Biochemist: The target is a polyketide cyclase from Pseudomonadota. The site spans its N-terminal stretch, an adjoining strand and helices toward its C-terminus, and the design is an 81-residue minibinder.

Target sequence: MNNLQLTRNPIAKTGMLIRKPVEHVFEAIVNPGVTTKFWFSKGSGRLETGKAVTWEWESHDVSIEVTPKVVEPNKRVVIEWPGYSGPTTVEWTFQSIPGGTTFVRVQESGWTGDADKLMRYVADSTQGFTLLLAGLKAWLEHGIQLNLTLDRYPKDIEDQQFE

Starting binder: GDDAILEMIIDALAQAMAEVVDFFVPEDEDEDEDEEEEQIESVASRLEPYWVPFLPEDGGNDKLYEKTKKYAIERRRRRRR

Modelled complex:
């Protein structure tokens, strides 16, 4: 992989059909009262354009500052947050589908590094957001907390971490 | 049940990771199907260290790996048709 050459920077992209109205799916991303059921453990406030918030994963003693750049009701959320190689951008889009269903997409971009590092960053982000969307689906559709973030990064597997 | 949730997770991951594999596999219009599959295998094997630790090896991570390759092949073939 050291010989891999890229003509463009990679973007982590994933999506999922969630059988709930777009308003419910959007609320789950912007309101930490819902988001903490499937993702981070604590958030300091709703996502509002230009108002930084703090997200905490208490089981891993991680706290980050998140800066919303765009919050368009029921359509789009863009945030900036710390990535592996510096700040990155995460974009959420919400597509309403007839029958009270939503297709949600999330993408992350903005990494720097050689091709091997970029592949690792993109793979990690893609996996992480896909598990996040699976947890969101389980919570919204069935009221089940799958704990996928905790189970992806268990504390007792330090030597096998993806970083 | 629990098996249905696990299958959904494996399939969602495989579809998403297939796009990553596809992005890193070079475009070569002269390659036949066997050569394309070898390139996909090469890239997919490098993603193996990003496996999901809560999935079982059999029926979990091995299934994820095989489905990732399958979906990557399907994505590339759809573009070329």
């Amino acid at each position: 992989m050291n010989n891999l050459q890229l003509t463009r920077n990679p973007i982590a992209k994933t999506g999922m059909l969630i059988r709930k109205p777009v308003e419910h799916v959007f609320e789950a991303i912007v309101n930490p009262g819902v988001t903490t059921k499937f993702w981070f453990s604590k958030g300091s406030g709703r996502l509002e354009t230009g108002k930084a918030v703090t997200w905490e994963w208490e089981s891993h003693d991680v706290s980050i500052e998140v800066t919303p750049k765009v919050v368009e009701p029921n359509k789009r959320v863009v945030i900036e947050w710390p990535g592996y190689s510096g700040p990155t951008t995460v974009e959420w889009t919400f597509q309403s589908i007839p029958g009270g269903t939503t297709f949600v997409r999330v993408q992350e971009s903005g990494w720097t590094g050689d091709a091997d590092k970029l592949m690792r960053y993109v793979a990690d982000s893609t996996q992480g957001f896909t598990l996040l969307l699976a947890g969101l689906k389980a919570w919204l559709e069935h009221g089940i907390q799958l704990n996928l973030t905790l189970d992806r990064y268990p504390k007792d597997i330090e030597d096998q971490q993806f970083e | 049940g629990d098996d249905a949730i696990l299958e959904m997770i494996i399939d969602a991951l495989a579809q998403a990771m297939a796009e990553v594999v596809d992005f890193f596999v070079p475009e070569d219009e002269d390659e036949d199907e066997d050569e394309e599959e070898e390139q996909i295998e090469s890239v997919a094997s490098r993603l193996e260290p990003y496996w999901v630790p809560f999935l079982p090896e059999d029926g979990g991570n091995d299934k994820l790996y095989e489905k990732t390759k399958k979906y990557a092949i399907e994505r590339r073939r759809r573009r070329r048709r």

Structural biologist: Every structure and every shift in binding here is predicted, not measured. Each candidate makes changes to the best binder so far, the template, and is compared with it.

Biochemist: Any binding penalty from Ile5 to Phe with Phe54 to Tyr?

Structural biologist: Yes, a predicted penalty. In the binder's first helix, Phe5 keeps target Leu146 and adds Ala134 and Ala138. But binder loop residue Phe54 rests against target Leu131, Leu148, Asp151 and Arg152, a patch that tyrosine only grazes. Its hydroxyl may suit those leucines poorly.

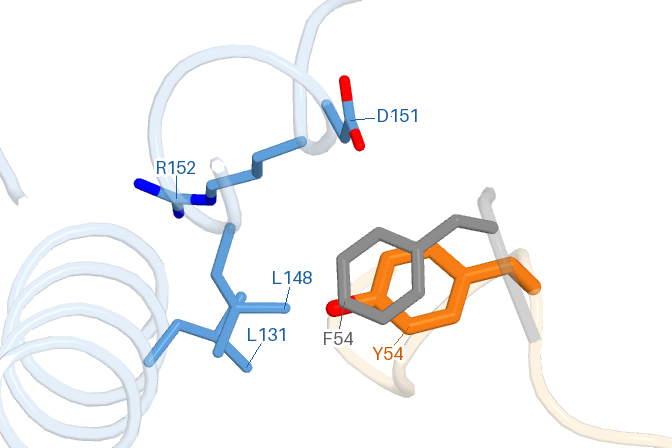
Phe54 to Tyr (old side chain gray, new orange) with target Leu131, Leu148, Asp151 and Arg152 (blue). The close-ups each come from a single predicted structure, whose polar contacts are dashed; some don't hold up in repeat predictions, and the text doesn't count them.

Biochemist: Are Ile9 to Met, Pro53 to Ala and Phe54 to Leu tolerated without loss of affinity?

Structural biologist: No, predicted affinity is lost. Met9 keeps the contact with target Leu148. In the binder loop, Ala53 gives up proline's hold on target Arg152 and Pro154, while Leu54 loses both target leucines. The smaller side chains probably cover this patch less well.

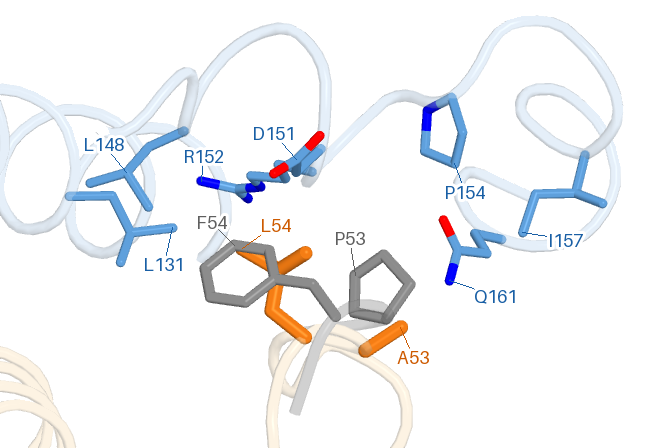
Phe54 to Leu and Pro53 to Ala, with target Leu131, Leu148, Arg152 and Pro154.

Biochemist: Are Val20 to Met and Phe23 to Met expected to increase affinity?

Structural biologist: No, a decrease is expected. In the binder's first helix, Met20 trades target Thr126 for Met119. Met23 trades target Arg8 for Ile11 and gains backbone hydrogen bonds to Thr7. Ordering two flexible side chains may cost more than these contacts repay.

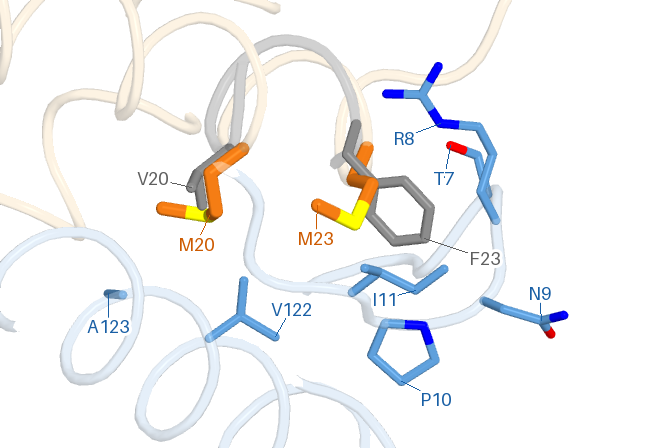
Phe23 to Met and Val20 to Met, with target Thr7 through Ile11, Val122 and Ala123.

Biochemist: Any penalty from Met17 to Leu with Trp51 to Gln?

Structural biologist: None; the prediction is a bonus, and this becomes the template. Binder Met17 touches target Ala123, Thr126 and Gln127, whereas leucine keeps only Thr126. Binder loop position 51 skims target Gln127 either way. The contacts don't explain the gain, though a polar residue may suit that loop better.

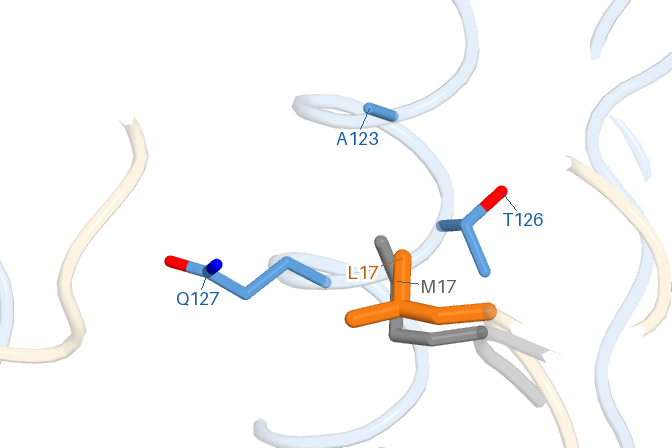
Met17 to Leu, with target Ala123, Thr126 and Gln127.

Biochemist: Does affinity survive Leu13 to Glu, Phe24 to Met and Pro53 to Ala?

Structural biologist: No, the predicted loss is large. In the binder's first helix, Glu13 loses target Leu131 and Met24 exchanges target Leu118 for Pro10. Binder Ala53 again lets go of the target. A carboxylate beside a hydrophobic patch is plausibly costly, but all three could contribute.

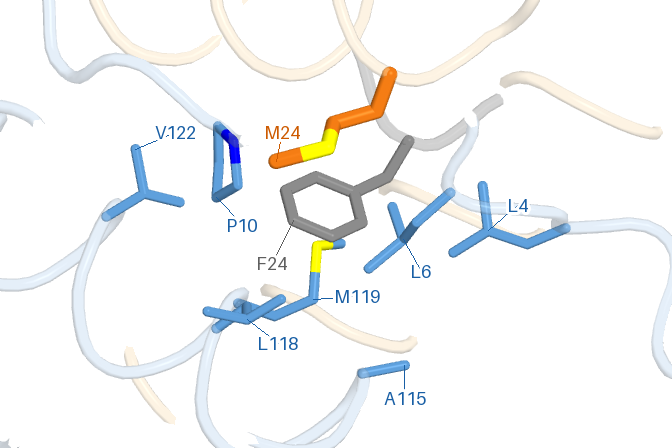
Phe24 to Met, with target Leu6, Pro10, Leu118 and Met119.

Biochemist: Should Ala12 to Val with Val20 to Phe raise affinity?

Structural biologist: No, it is expected to fall. Binder Val12 settles against target Met16 and Thr130, which alanine hardly reaches, but Phe20 leaves target Thr126 for Met119. Binder Ile9 and Leu13 lose target Leu148 and Leu131 respectively, so the added bulk may displace the helix.

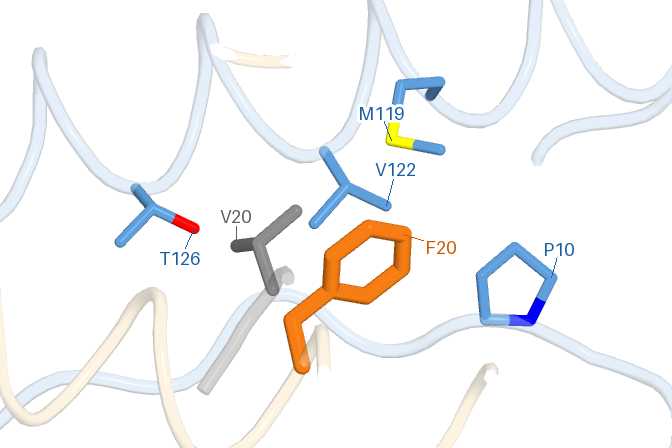
Val20 to Phe, with target Pro10, Met119, Val122 and Thr126.

Biochemist: Is there a penalty for Leu17 to Met with Glu19 to Lys?

Structural biologist: None is predicted, and no bonus either, so the template stays. Binder Met17 regains target Ala123 and Gln127. Lys19 largely loses glutamate's contact with target Lys13, perhaps through charge repulsion. The effects could be small or could cancel.

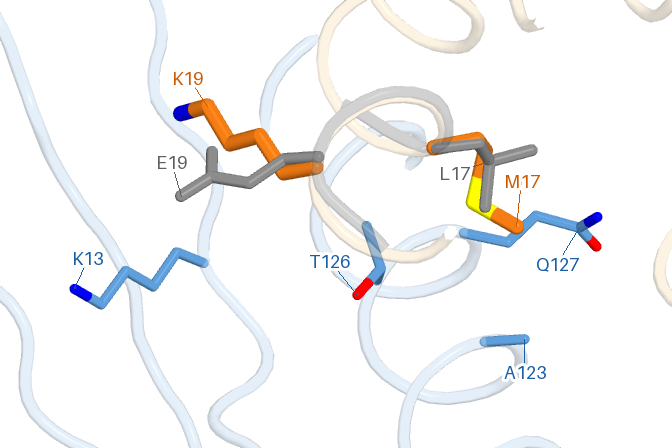
Leu17 to Met and Glu19 to Lys, with target Lys13, Ala123, Thr126 and Gln127.

Biochemist: Are Phe24 to Met, Val43 to Met and Pro53 to Trp tolerated?

Structural biologist: No, modelled affinity drops sharply. Met43, in the binder's second helix, reaches target Leu4, Leu6 and Met119 better than valine. However, Met24 loses target Leu118 and Met119, and Trp53 loses target Pro154 and only brushes Arg152. The new packing apparently cannot replace the old.

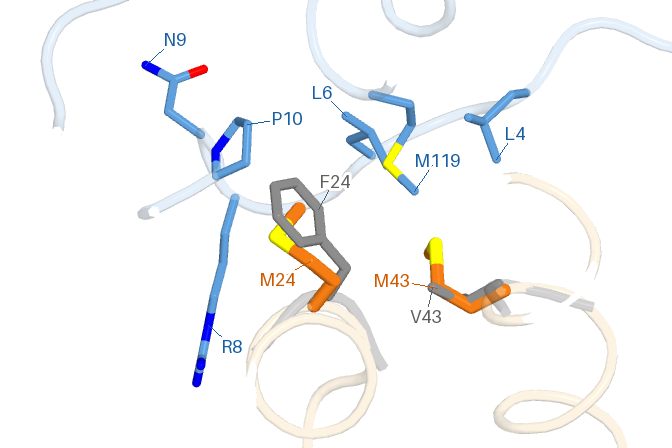
Phe24 to Met and Val43 to Met, with target Leu4, Leu6, Pro10 and Met119, the old binder overlaid on the new pose.

Biochemist: Is tighter binding expected from Phe24 to Val with Tyr50 to Arg?

Structural biologist: No, much weaker binding is expected. Val24 keeps target Met119 and adds Leu4, but loses Leu6 and Leu118. In the binder loop, Tyr50 lies against target Arg120 and hydrogen-bonds through its backbone to Gln127. Arginine gives up both, instead meeting target Phe162 and forming a salt bridge with Asp124. Losing either ring may be the cost.

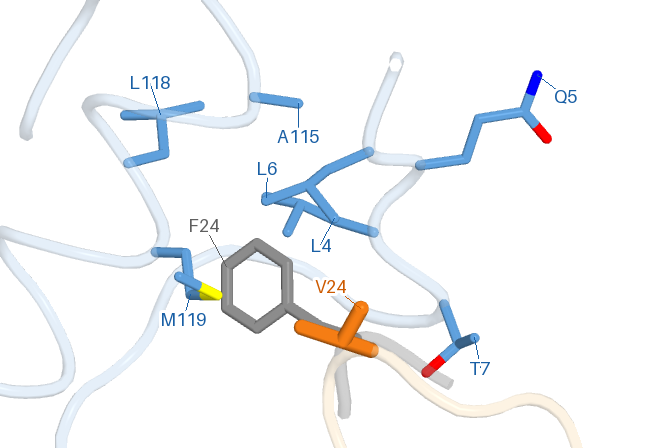
Phe24 to Val, with target Leu4, Leu6, Leu118 and Met119.

Biochemist: Any penalty from Leu6 to Ile, Phe23 to Leu and Phe54 to Val?

Structural biologist: Yes, a computed penalty. Binder position 6 makes no lasting target contact either way. Leu23 gains backbone bonds to target Thr7 but loses Leu6, Asn9 and Pro10, while Val54 loses target Leu131 and Arg152. Reduced packing in both places is a plausible cause.

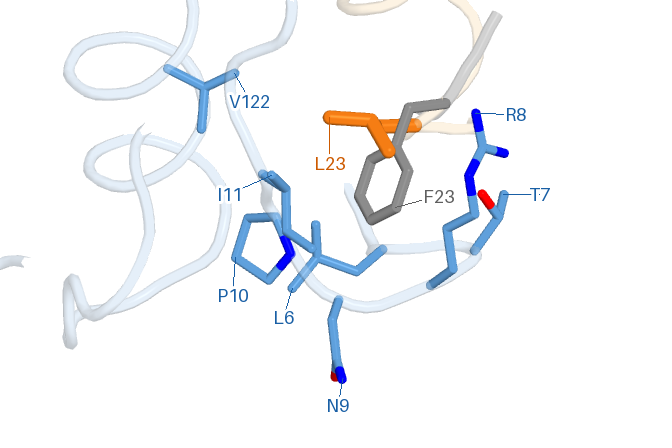
Phe23 to Leu, with target Leu6 through Ile11 and Val122.

Biochemist: Can the binder take Phe23 to Met, Gln51 to Phe and Phe54 to Leu without losing affinity?

Structural biologist: Yes, predicted affinity is about unchanged, and the template stays. Met23 trades the ring's contacts for target Val122 and backbone bonds to Thr7. Phe51 only skims target Gln127, and binder Leu54 disengages. New salt bridges from binder Glu19 and Asp22 to target Arg8 may compensate.

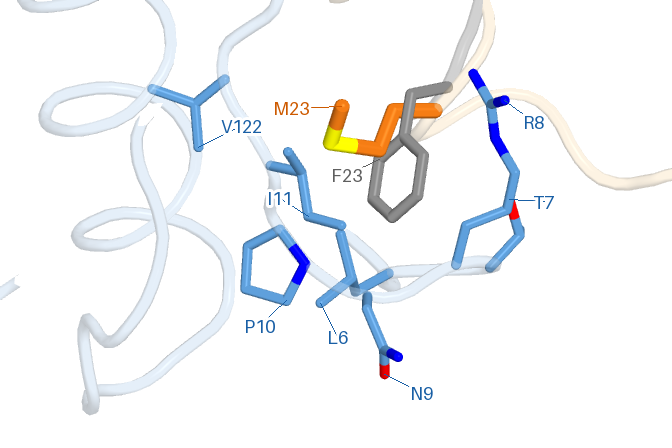
Phe23 to Met, with target Leu6 through Ile11 and Val122.

Biochemist: Should Ala16 to Leu, Leu17 to Val and Phe54 to Met increase affinity?

Structural biologist: No, a large decrease is expected, and there is no reliable placement from which to read contacts. In the template, binder Ala16 sits just off target Lys13, Thr14, Thr126 and Thr130. Leucine might crowd that space, and valine is a poorer helix former than the leucine it replaces.

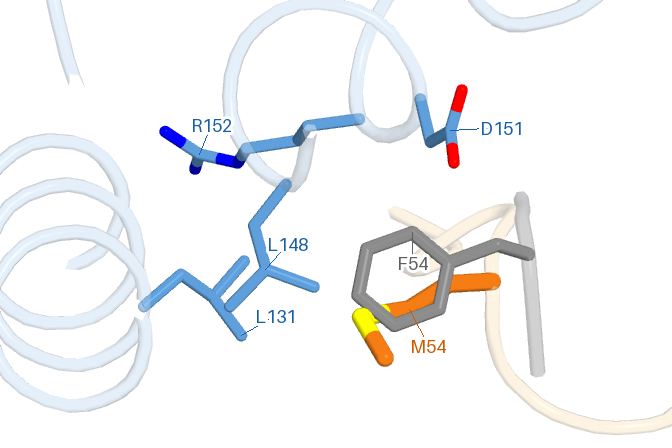
Phe54 to Met, with target Leu131, Leu148, Asp151 and Arg152.

Biochemist: Does Ala16 to Met with Phe23 to Glu carry a penalty?

Structural biologist: Yes, a heavy one is predicted. Binder Met16 reaches target Thr14, but Glu23 keeps only target Pro10, losing Leu6, Arg8 and Asn9. Glutamate probably substitutes poorly for a ring against this loop, and bulk at binder position 16 may again contribute.

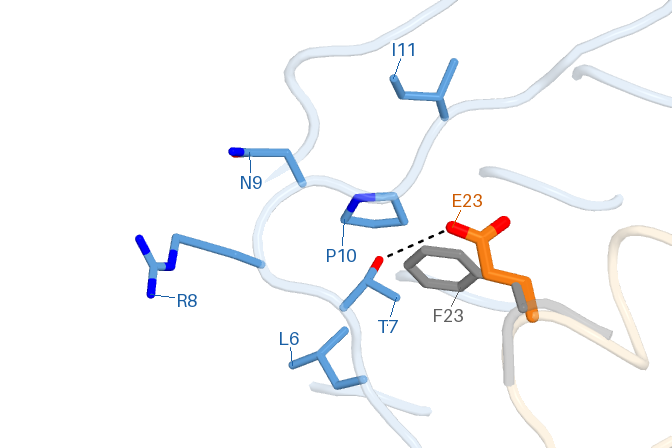
Phe23 to Glu, with target Leu6 through Ile11.

Biochemist: Are Met8 to His, Leu17 to Pro and Leu47 to Met tolerated?

Structural biologist: No, computed affinity falls steeply, and the binder's placement is uncertain. The template residues touch target Ala134, Thr126 and Met119, respectively. Proline lacks the backbone hydrogen a helix needs, making it the likeliest culprit, though its effect isn't isolated.

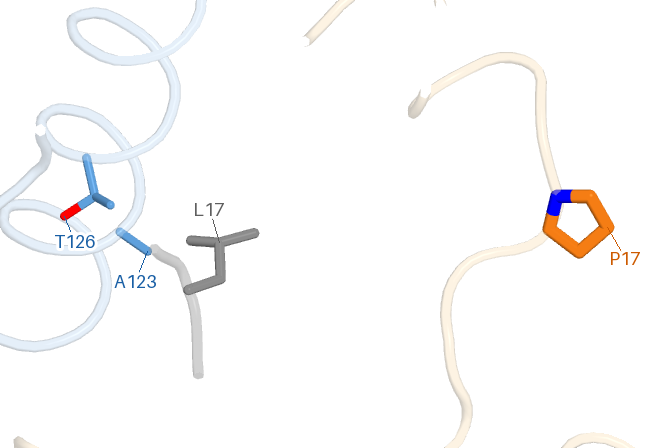
Leu17 to Pro, with target Ala123 and Thr126, the candidate overlaid on the template's pose.

Biochemist: Is a gain expected from Val43 to Ala, Tyr50 to Gly and Phe54 to Met?

Structural biologist: No, a large loss is expected. Binder position 43 stays marginal, and Met54 keeps its target partners except Arg152. Gly50 loses both target Arg120 and the backbone bond to Gln127. Glycine may loosen the binder loop as well as removing its packing.

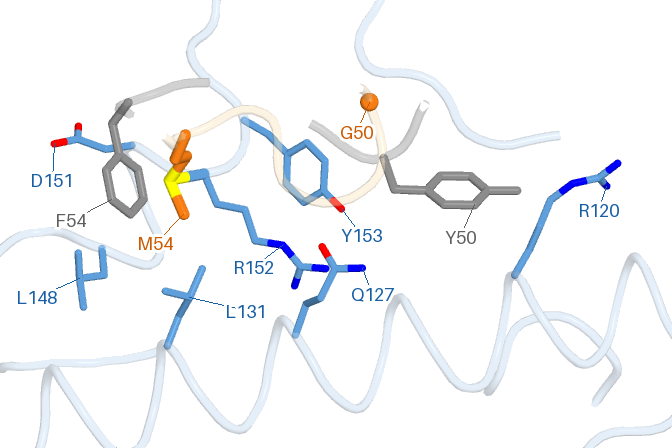
Phe54 to Met and Tyr50 to Gly, with target Arg120, Gln127, Leu131, Leu148 and Arg152.

Biochemist: Any penalty from Glu19 to Gly, Phe23 to Tyr and Glu41 to Lys?

Structural biologist: None; a bonus is predicted, and all three enter the template. Tyr23 keeps target Arg8, Asn9 and Pro10, trades Leu6 for Ile11, and adds backbone hydrogen bonds to Thr7. Gly19 releases target Lys13, and position 41, in the binder's second helix, stays off the interface. Combining ring packing with backbone bonding may help, but tyrosine alone cannot be credited.

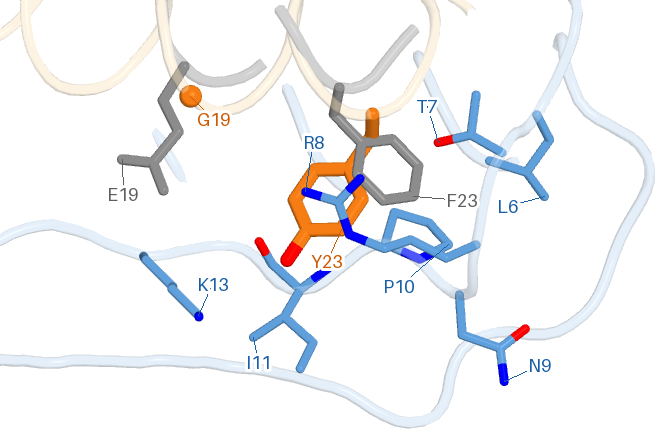
Phe23 to Tyr and Glu19 to Gly, with target Leu6 through Ile11 and Lys13.

Biochemist: Is affinity preserved with Pro49 to Lys and Lys70 to Glu?

Structural biologist: No, the predicted loss is large. Neither binder position, 49 in the loop or 70 in the third helix, holds the target before or after. Yet binder Tyr50 loses its bond to target Gln127, and binder Pro53 and Ile5 lose target Arg152 and Leu146 respectively. Pro49 may act indirectly by shaping the loop.

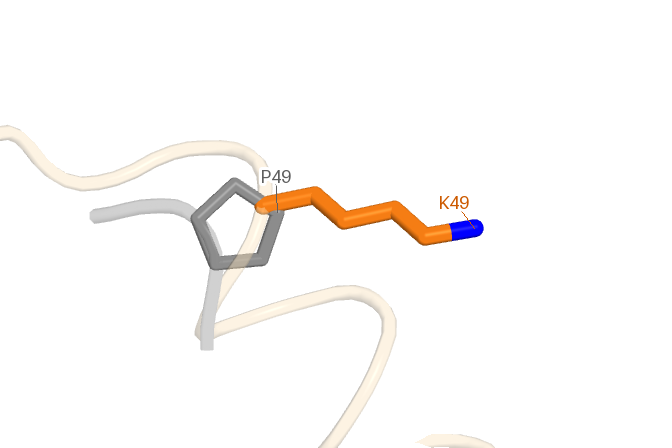
Pro49 to Lys, with no target residue near enough to draw.

Biochemist: Which design comes out best overall?

Structural biologist: The one carrying Met17 to Leu, Trp51 to Gln, Glu19 to Gly, Phe23 to Tyr and Glu41 to Lys. It is predicted to bind better than the start, with a confidently modelled interface.

Final binder: GDDAILEMIIDALAQALAGVVDYFVPEDEDEDEDEEEEQIKSVASRLEPYQVPFLPEDGGNDKLYEKTKKYAIERRRRRRR

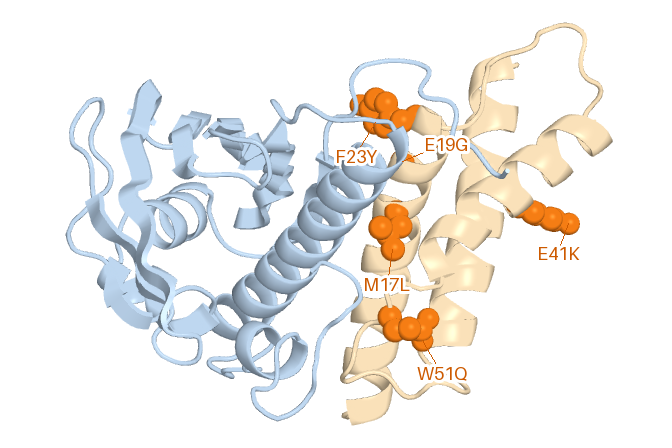
The final complex, target pale blue and binder pale orange, with side chains that differ from the start as orange spheres.

Biochemist: So what does this target want from a binder?

Structural biologist: The predictions favor a hydrophobic face on the binder's first helix. Binder Ile5, Met8, Ile9 and Leu13 meet target Leu146, Ala134, Leu148 and Leu131 respectively, while binder Leu17 and a compact Val20 cover target Thr126. Aromatic rings are favored further along: binder Tyr23 lies on the target's N-terminal loop, and binder Phe24 bridges target Leu6 and Met119. Binder Asp22 and Arg46 add salt bridges to target Arg8 and Asp116.

In the binder loop, the predictions favor keeping Pro49 and Pro53, Tyr50 against target Arg120, and Phe54 against target Leu131 and Leu148, although one candidate replaces the rings at 23 and 54 at no net cost. They disfavor candidates with extra bulk at binder positions 16 or 20, glutamate at 13 or 23, proline at 17, or no ring at 24 or 50. Because the changes come in groups, each preference remains an inference.